A tryptophan in a short loop between helices marks this site on a helix-turn-helix domain-containing protein from Paenibacillaceae. Around it lie a second loop, which carries an arginine, and helical surfaces that mix aromatic and charged side chains. The binder is an antibody Fv. All structures and effects on binding described here are computational predictions, not laboratory measurements.

Target sequence: MRYYTLSEVANKLTKASRNMLVTQERVWHWIEKEGLHAERVPDNIRVGTRPYLIAESDLISFLQEKGWNVDLIFPA

Starting Fv: VH: QVQLQQSGAELARPGASVKLSCKATGYTDTDLEIQWVKQRPGQGMEWIGAINIGTGKTRYTQKFKGKATLTADKSSSTAFMQLRSLASEDSAVYYCARPNDPALLYNLDYWGQGTTLTVSS VL: QAVVTQESALTTSPGETVTLTCRSSTGAITDSNIVNWVQEKPDHLFTGLIGGTTNRVPGVPARFSGSLIGDKAALTITGAQTEDEAIYFCALFVDGTVVFGGGTKLTVL

Modelled complex:
């Protein structure tokens, strides 16, 4: 199972988008308020500003439900 | 710049079929999503479905399954919509549209000029 | 089935700021939703204005902006011009399909 930090999600979506900036704060809002599942990691594992990782399957499901082109973003 | 050129107006009898086209010009990307929209006089807009020209993958609104069939020709960058068993409610202007940003499947950023279909007895 | 609701008509004057709104029957429109704004001018001339809720389509004048206001999406025209007289549709991807609002007829007098 591949996992992403909030920064990695933000960068991946920004890179996939032609003219949309996706920030870590927007990804955090999705976790806090919009039902994007994330797992808290132990404090001895540094994964950026927030100690959370997002499983690829959870990310794909969330993005697909919201109308993102997951086949483009996550090619096989 | 990408443009969408739609086929000319169609006049058909009830029960017939028609095939409308939407040709994308002025682009080099192979990952092109073409969406189709119906507008009837005095009615709202209805989303019909979409096709990826490169892969041929389709999606439809449930109402239009069995009525519309979307196909594509990758070599000419052209999407097609066949409408079968035509009836008076199929009289409408049909548009193709596409996202500017391929990451967002359902953006309707660029539009064709529309094709008017008239179904008359 | 989702219903997307817009003002049926609005009137403004050249130079004024006007805001059109778009509401979903399924709940609040948030930054996880993707909203489109499209302009229809006479003879079925459709132009995409805003995609991704806030992103102007290349070539669209800067006076058009998209935003979220409360539970709704909004299209704001800052300094309306007479050529902005048109019908404006919002469209929202919801419950696996795209749903259009009924359109707002904007009159610029």

Numbering is sequential along each chain and follows no antibody scheme. Binder residues are marked heavy-chain or light-chain, and unmarked residues belong to the target. At the outset, heavy-chain CDR3 lies against the tryptophan, Trp68, and reaches Ser17 and Arg18 in the second loop. Light-chain CDR1 faces the helical residues Arg26, His29, Trp30, Glu34 and Lys66.

## Step 1: Heavy-chain Leu105

The first change takes heavy-chain leucine 105 to proline. The leucine rests against Trp68 and Asn69 and shares a main-chain hydrogen bond with Gly67. Relative to the start, the change is predicted to benefit binding, and the variant becomes the current lead.

Proline, which has no amide hydrogen, gives up the bond but keeps the packing, and heavy-chain Leu104 now reaches Met20. The ring may hold the loop in a shape worth more than the lost bond.

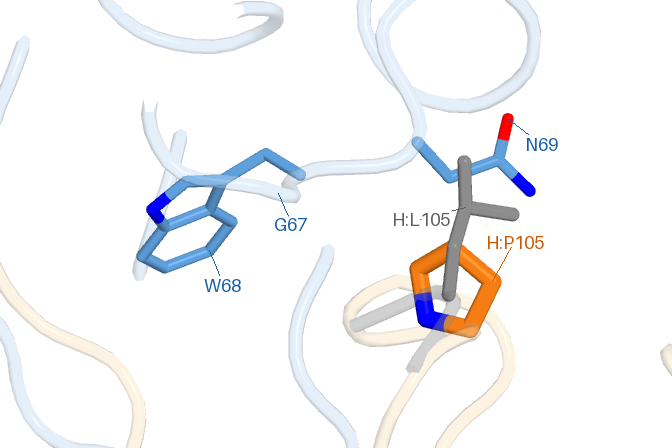
Heavy-chain leucine 105 to proline, with the old side chain in gray, the new one in orange, and target residues Gly67, Trp68 and Asn69 in blue. Here and below, any dashes link polar atoms that lie close in one sampled model; some don't hold up in repeat predictions, and the text doesn't count them.

## Step 2: Heavy-chain Pro105

Changing heavy-chain proline 105 to methionine replaces the ring that sits against Trp68 and Asn69. The computed verdict is impaired binding, so proline stays.

Methionine touches the same residues, and contacts alone do not explain the difference. Since leucine also trails proline, backbone restraint probably matters more here than hydrophobic bulk.

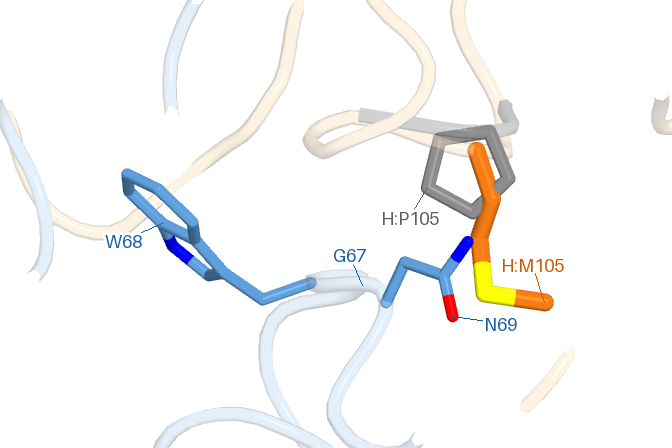
Heavy-chain proline 105 to methionine, beside Gly67, Trp68 and Asn69.

## Step 3: Heavy-chain Pro105 and light-chain Asp31

This step returns heavy-chain proline 105 to leucine and changes light-chain aspartate 31 to threonine. The proline contacts Trp68 and Asn69. The aspartate, close to Glu34, lies against Arg26 and His29 and hydrogen-bonds to His29, Trp30 and, through its backbone, Arg26. Predicted binding is far weaker, and neither change is kept.

Leucine recovers the Gly67 bond, while threonine only grazes Arg26, His29 and Trp30. The loss probably combines the reversal of step 1 with a broken polar network.

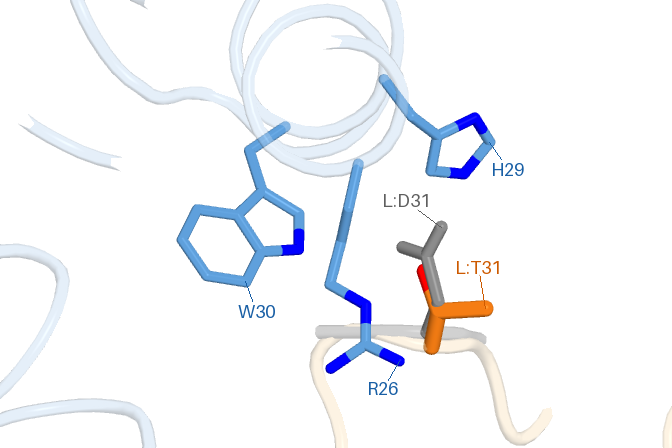
Light-chain aspartate 31 to threonine, with Arg26, His29 and Trp30.

## Step 4: Light-chain Asn55 and Arg56

In CDR2, light-chain asparagine 55 to isoleucine is paired with light-chain arginine 56 to lysine. The asparagine lies against Asn19 and Met20, and the arginine just brushes Asn19. With both changes we see roughly steady modelled binding, and the current lead stands.

Isoleucine keeps the same partners, and lysine makes no lasting contact. This edge of the interface appears tolerant.

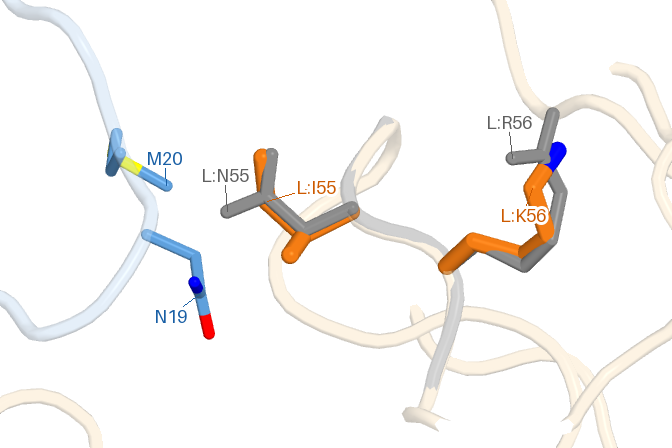
Light-chain asparagine 55 to isoleucine and arginine 56 to lysine, near Asn19 and Met20.

## Step 5: Light-chain Asp31

Light-chain aspartate 31 to threonine now comes alone, replacing the residue that hydrogen-bonds to Arg26, His29 and Trp30. The variant's predicted grip on the target loosens, and aspartate is retained.

Threonine leans on Arg26 but forms none of those bonds. Its branched, neutral side chain seems a poor substitute for a carboxylate among these hydrogen-bond donors.

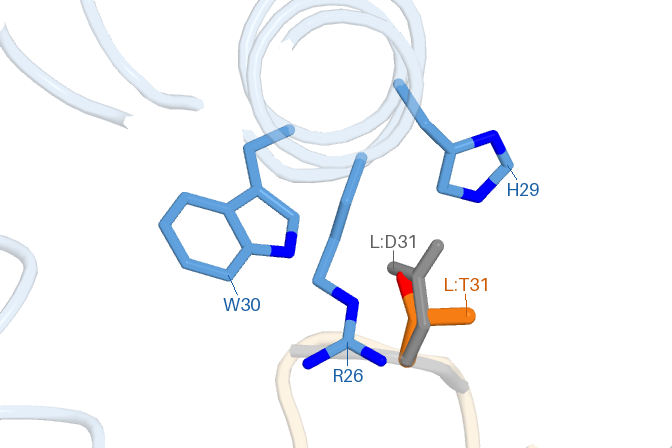
Light-chain aspartate 31 to threonine, facing Arg26, His29 and Trp30.

## Step 6: Heavy-chain Asp101 and light-chain Asp31

Heavy-chain aspartate 101 to glutamate accompanies light-chain aspartate 31 to asparagine. The former aspartate sits against Ser17 and Arg18 and bonds to the Arg18 backbone; the latter engages Arg26, His29 and Trp30. The pair is expected to be detrimental to binding and is set aside.

Glutamate extends to Met20 and the Asn19 backbone. Asparagine keeps the bonds to Arg26 and Trp30 but not His29, and light-chain Ser32 slips off Trp30. Losing the charge near Arg26 may outweigh the added reach, although either change could be responsible.

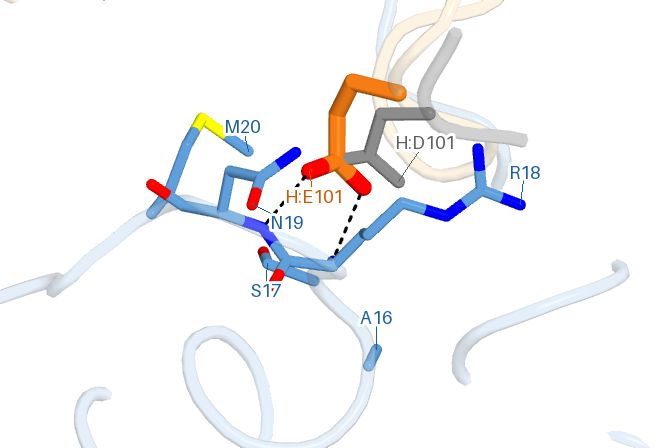
Heavy-chain aspartate 101 to glutamate, along the target segment from Ala16 to Met20.

## Step 7: Heavy-chain Asp31 and Asn100

The changes are heavy-chain aspartate 31 to glycine and heavy-chain asparagine 100 to tyrosine. The aspartate has no stable target contact, and the asparagine bonds to Arg18 through its own backbone. The predicted verdict is improved binding, and both changes enter the current lead.

Tyrosine preserves that bond and adds packing against Arg18 and Asn19, while heavy-chain Pro102 also meets Arg18. Glycine remains out of contact. An aromatic ring covering these polar side chains is the likelier source of the gain, though its effect is not isolated.

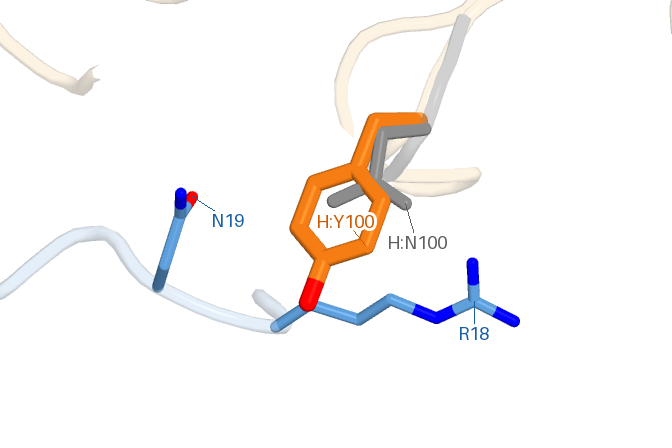
Heavy-chain asparagine 100 to tyrosine, beside Arg18 and Asn19.

## Step 8: Light-chain Thr30 and Asn33

Light-chain threonine 30 to alanine is combined with light-chain asparagine 33 to aspartate. The threonine touches and hydrogen-bonds to Glu34, whereas the asparagine scarcely reaches Lys66. Computed binding is stronger, and both changes are carried forward.

The new aspartate forms a salt bridge with Lys66, and alanine still touches Glu34 without the bond. Light-chain Asp31 gains a salt bridge with Arg26, and its backbone and that of light-chain Ser32 now bond to Glu34, although some nearby packing is lost. The pair plausibly gives the loop a better match to the charges on the helices.

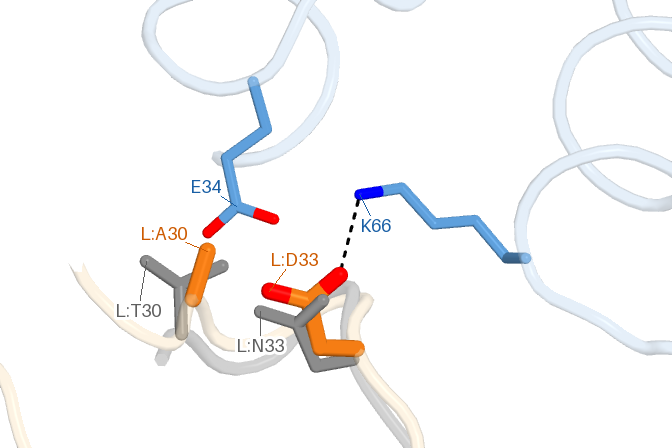
Light-chain threonine 30 to alanine and asparagine 33 to aspartate, with Glu34 and Lys66.

## Step 9: Heavy-chain Pro105 and light-chain Ser32

Here heavy-chain proline 105 to leucine comes with light-chain serine 32 to glycine. The proline rests on Trp68 and Asn69. The serine nestles among Trp30, Phe62 and Lys66, hydrogen-bonding to Glu34 and Lys66. We see looser predicted binding, and the current lead is unchanged.

Leucine again restores the Gly67 bond, but glycine retains only a backbone bond to Glu34. Emptying the serine's niche may be costly, but leucine was already the poorer choice in step 1 and could account for the loss.

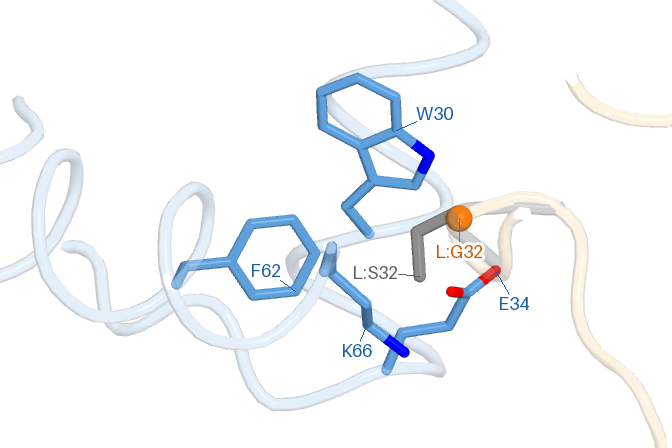
Light-chain serine 32 to glycine, among Trp30, Glu34, Phe62 and Lys66.

## Step 10: Heavy-chain Leu104

Heavy-chain leucine 104 to asparagine alters a side chain that lies against Met20 and Trp68. The modelled grip loosens, so leucine remains.

Asparagine only skims Met20, Gly67 and Trp68. Ser17 also loses its hydrogen bond with heavy-chain Asp101 and its contact with heavy-chain Ala103. Because the two side chains are similar in shape, this patch probably needs a nonpolar partner.

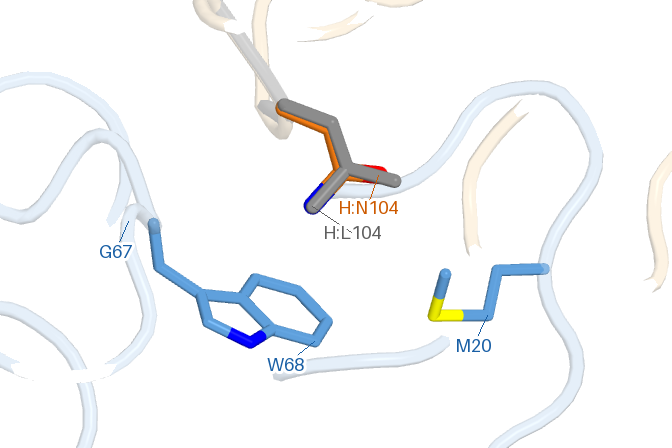
Heavy-chain leucine 104 to asparagine, with Met20, Gly67 and Trp68.

## Step 11: Light-chain Asp31 and Phe93

Light-chain aspartate 31 to threonine is joined by light-chain phenylalanine 93 to glycine. The aspartate now makes a salt bridge with Arg26 and hydrogen bonds to Arg26, Trp30 and Glu34, while the phenylalanine covers Glu65, Lys66 and Gly67. The combination is predicted to harm binding and is dropped.

Threonine bonds to Trp30 and Glu34 but cannot supply the salt bridge, and glycine has no steady contact. Farther away, heavy-chain Asp29 loses its salt bridge with Arg18. Both the missing charge and the missing ring may contribute.

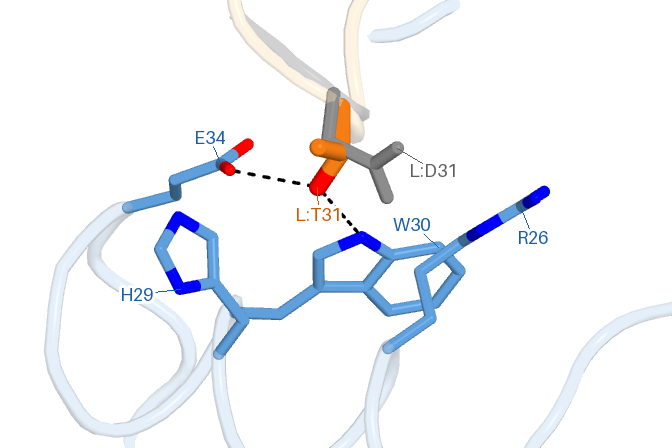
Light-chain aspartate 31 to threonine, near Arg26, His29, Trp30 and Glu34.

## Step 12: Heavy-chain Asp101 and light-chain Ile34

This step takes heavy-chain aspartate 101 to valine and light-chain isoleucine 34 to valine. The aspartate hydrogen-bonds to Ser17 and the Arg18 backbone, and the isoleucine touches Trp68. The computed verdict for binding is impairment, and neither change is adopted.

Heavy-chain Val101 merely rests on Ser17, and light-chain Val34 leaves Trp68, only brushing Lys66. Heavy-chain Tyr100 and Pro102 also lose contact with Asn19 and the bond to Asn69, respectively. Valine's inability to replace the carboxylate's bonds is a plausible cause, though the shortened light-chain residue may share in it.

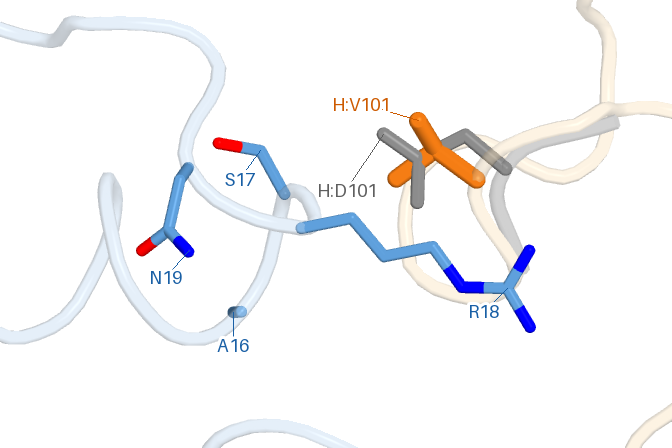
Heavy-chain aspartate 101 to valine, beside Ala16, Ser17, Arg18 and Asn19.

## Step 13: Light-chain Ser32 and Phe93

Light-chain serine 32 to methionine is tested with light-chain phenylalanine 93 to tyrosine. The serine bonds to Glu34 and Lys66 beside Trp30 and Phe62, and the phenylalanine spans Glu65 to Gly67. Expected binding is weaker, and the current lead holds.

Methionine reaches as far as Trp68 but forfeits the hydroxyl's bonds, and heavy-chain Ala103 loses its own Trp68 contact. Tyrosine no longer touches Glu65. Extra bulk seems not to repay the lost polar contacts, although the two changes are not separated.

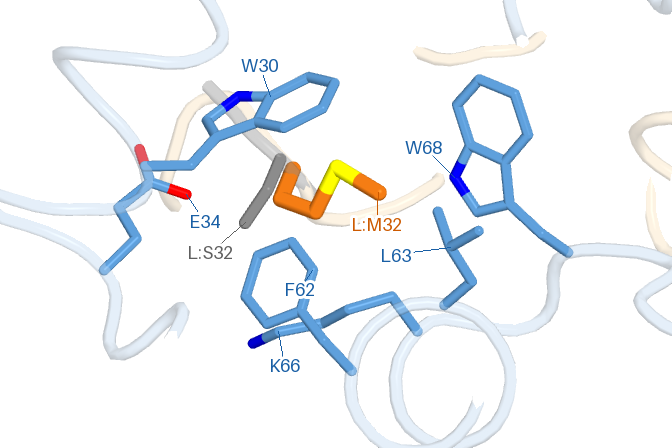
Light-chain serine 32 to methionine, with Trp30, Glu34, Phe62, Leu63, Lys66 and Trp68.

## Step 14: Heavy-chain Pro102

Heavy-chain proline 102 to tyrosine replaces a residue that touches Arg18 and bonds through its backbone to Asn69. The predicted grip neither tightens nor loosens appreciably, and proline is kept.

Tyrosine maintains the Asn69 bond but not the Arg18 contact, and the salt bridge between heavy-chain Asp29 and Arg18 also disappears. This position may therefore work mainly through its backbone.

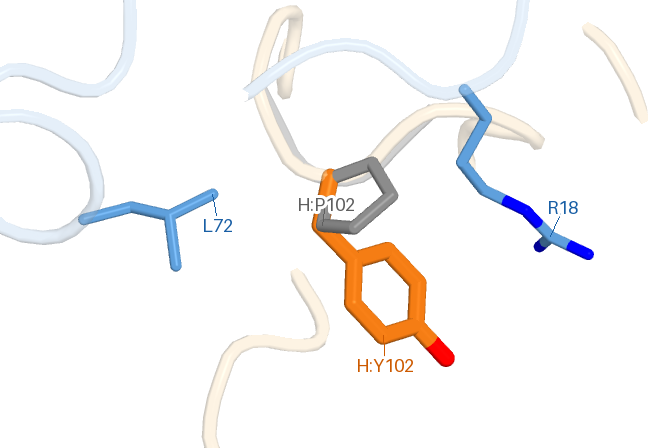
Heavy-chain proline 102 to tyrosine, with Arg18 and Leu72.

## Step 15: Light-chain Ser32 and Phe93

Light-chain serine 32 to asparagine is paired with light-chain phenylalanine 93 to isoleucine. As before, the serine bonds to Glu34 and Lys66, and the ring lies across Glu65, Lys66 and Gly67. We see much looser binding in the prediction, and both changes are discarded.

Asparagine occupies the serine's niche without reproducing its side-chain bonds, and isoleucine makes only glancing contact with Lys66 and Gly67. The larger loss than in step 13 may reflect removal of the aromatic ring, but asparagine could also fit less well than methionine.

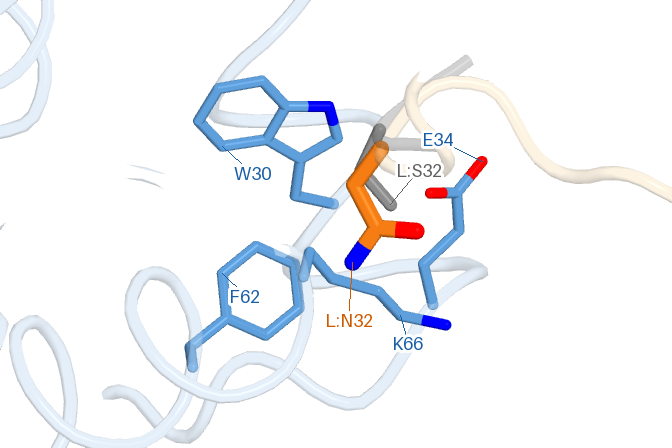
Light-chain serine 32 to asparagine, among Trp30, Glu34, Phe62 and Lys66.

## The resulting design and the target's preferences

The best design is the lead from step 8. It carries heavy-chain Gly31, Tyr100 and Pro105 with light-chain Ala30 and Asp33. It is predicted to bind far better than the starting Fv, and its interface is modelled with confidence.

Final Fv: VH: QVQLQQSGAELARPGASVKLSCKATGYTDTGLEIQWVKQRPGQGMEWIGAINIGTGKTRYTQKFKGKATLTADKSSSTAFMQLRSLASEDSAVYYCARPYDPALPYNLDYWGQGTTLTVSS VL: QAVVTQESALTTSPGETVTLTCRSSTGAIADSDIVNWVQEKPDHLFTGLIGGTTNRVPGVPARFSGSLIGDKAALTITGAQTEDEAIYFCALFVDGTVVFGGGTKLTVL

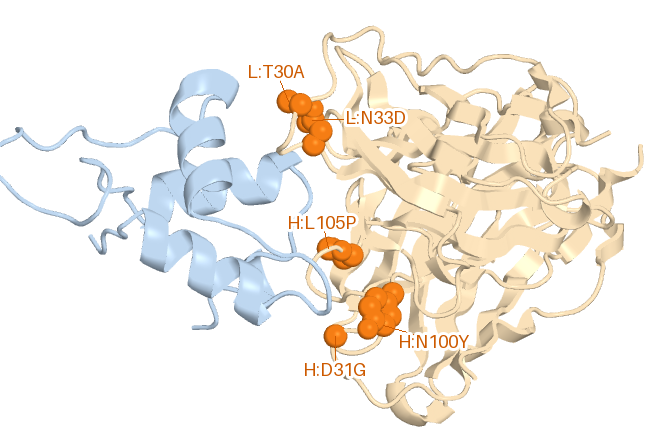
The final complex, with the target in pale blue, the binder in pale orange, and side chains that differ from the start as orange spheres.

Against the target's loops, the predictions favor a restrained heavy-chain CDR3 of mixed character. Heavy-chain Pro105 and the nonpolar heavy-chain Leu104 cover the surface around Trp68 and Met20. Heavy-chain Asp101 offers a short hydrogen-bond acceptor to Ser17 and Arg18, and heavy-chain Tyr100 lays a ring against Arg18 and Asn19.

Against the helices, they favor negative charges at light-chain positions 31 and 33, facing Arg26 and Lys66, with a small hydroxyl side chain at light-chain position 32 and phenylalanine at light-chain position 93. The evidence is firmest for heavy-chain positions 104 and 105 and light-chain position 31, where single changes isolate the effect; the other preferences are inferred from paired changes.

Heavy-chain position 102 and light-chain positions 55 and 56 appear to tolerate the substitutions tried. The predictions disfavor replacing heavy-chain Pro105 with a flexible residue, making heavy-chain Leu104 polar, or neutralizing light-chain Asp31. More tentatively, they argue against altering heavy-chain Asp101 or light-chain Ser32, or removing the ring of light-chain Phe93.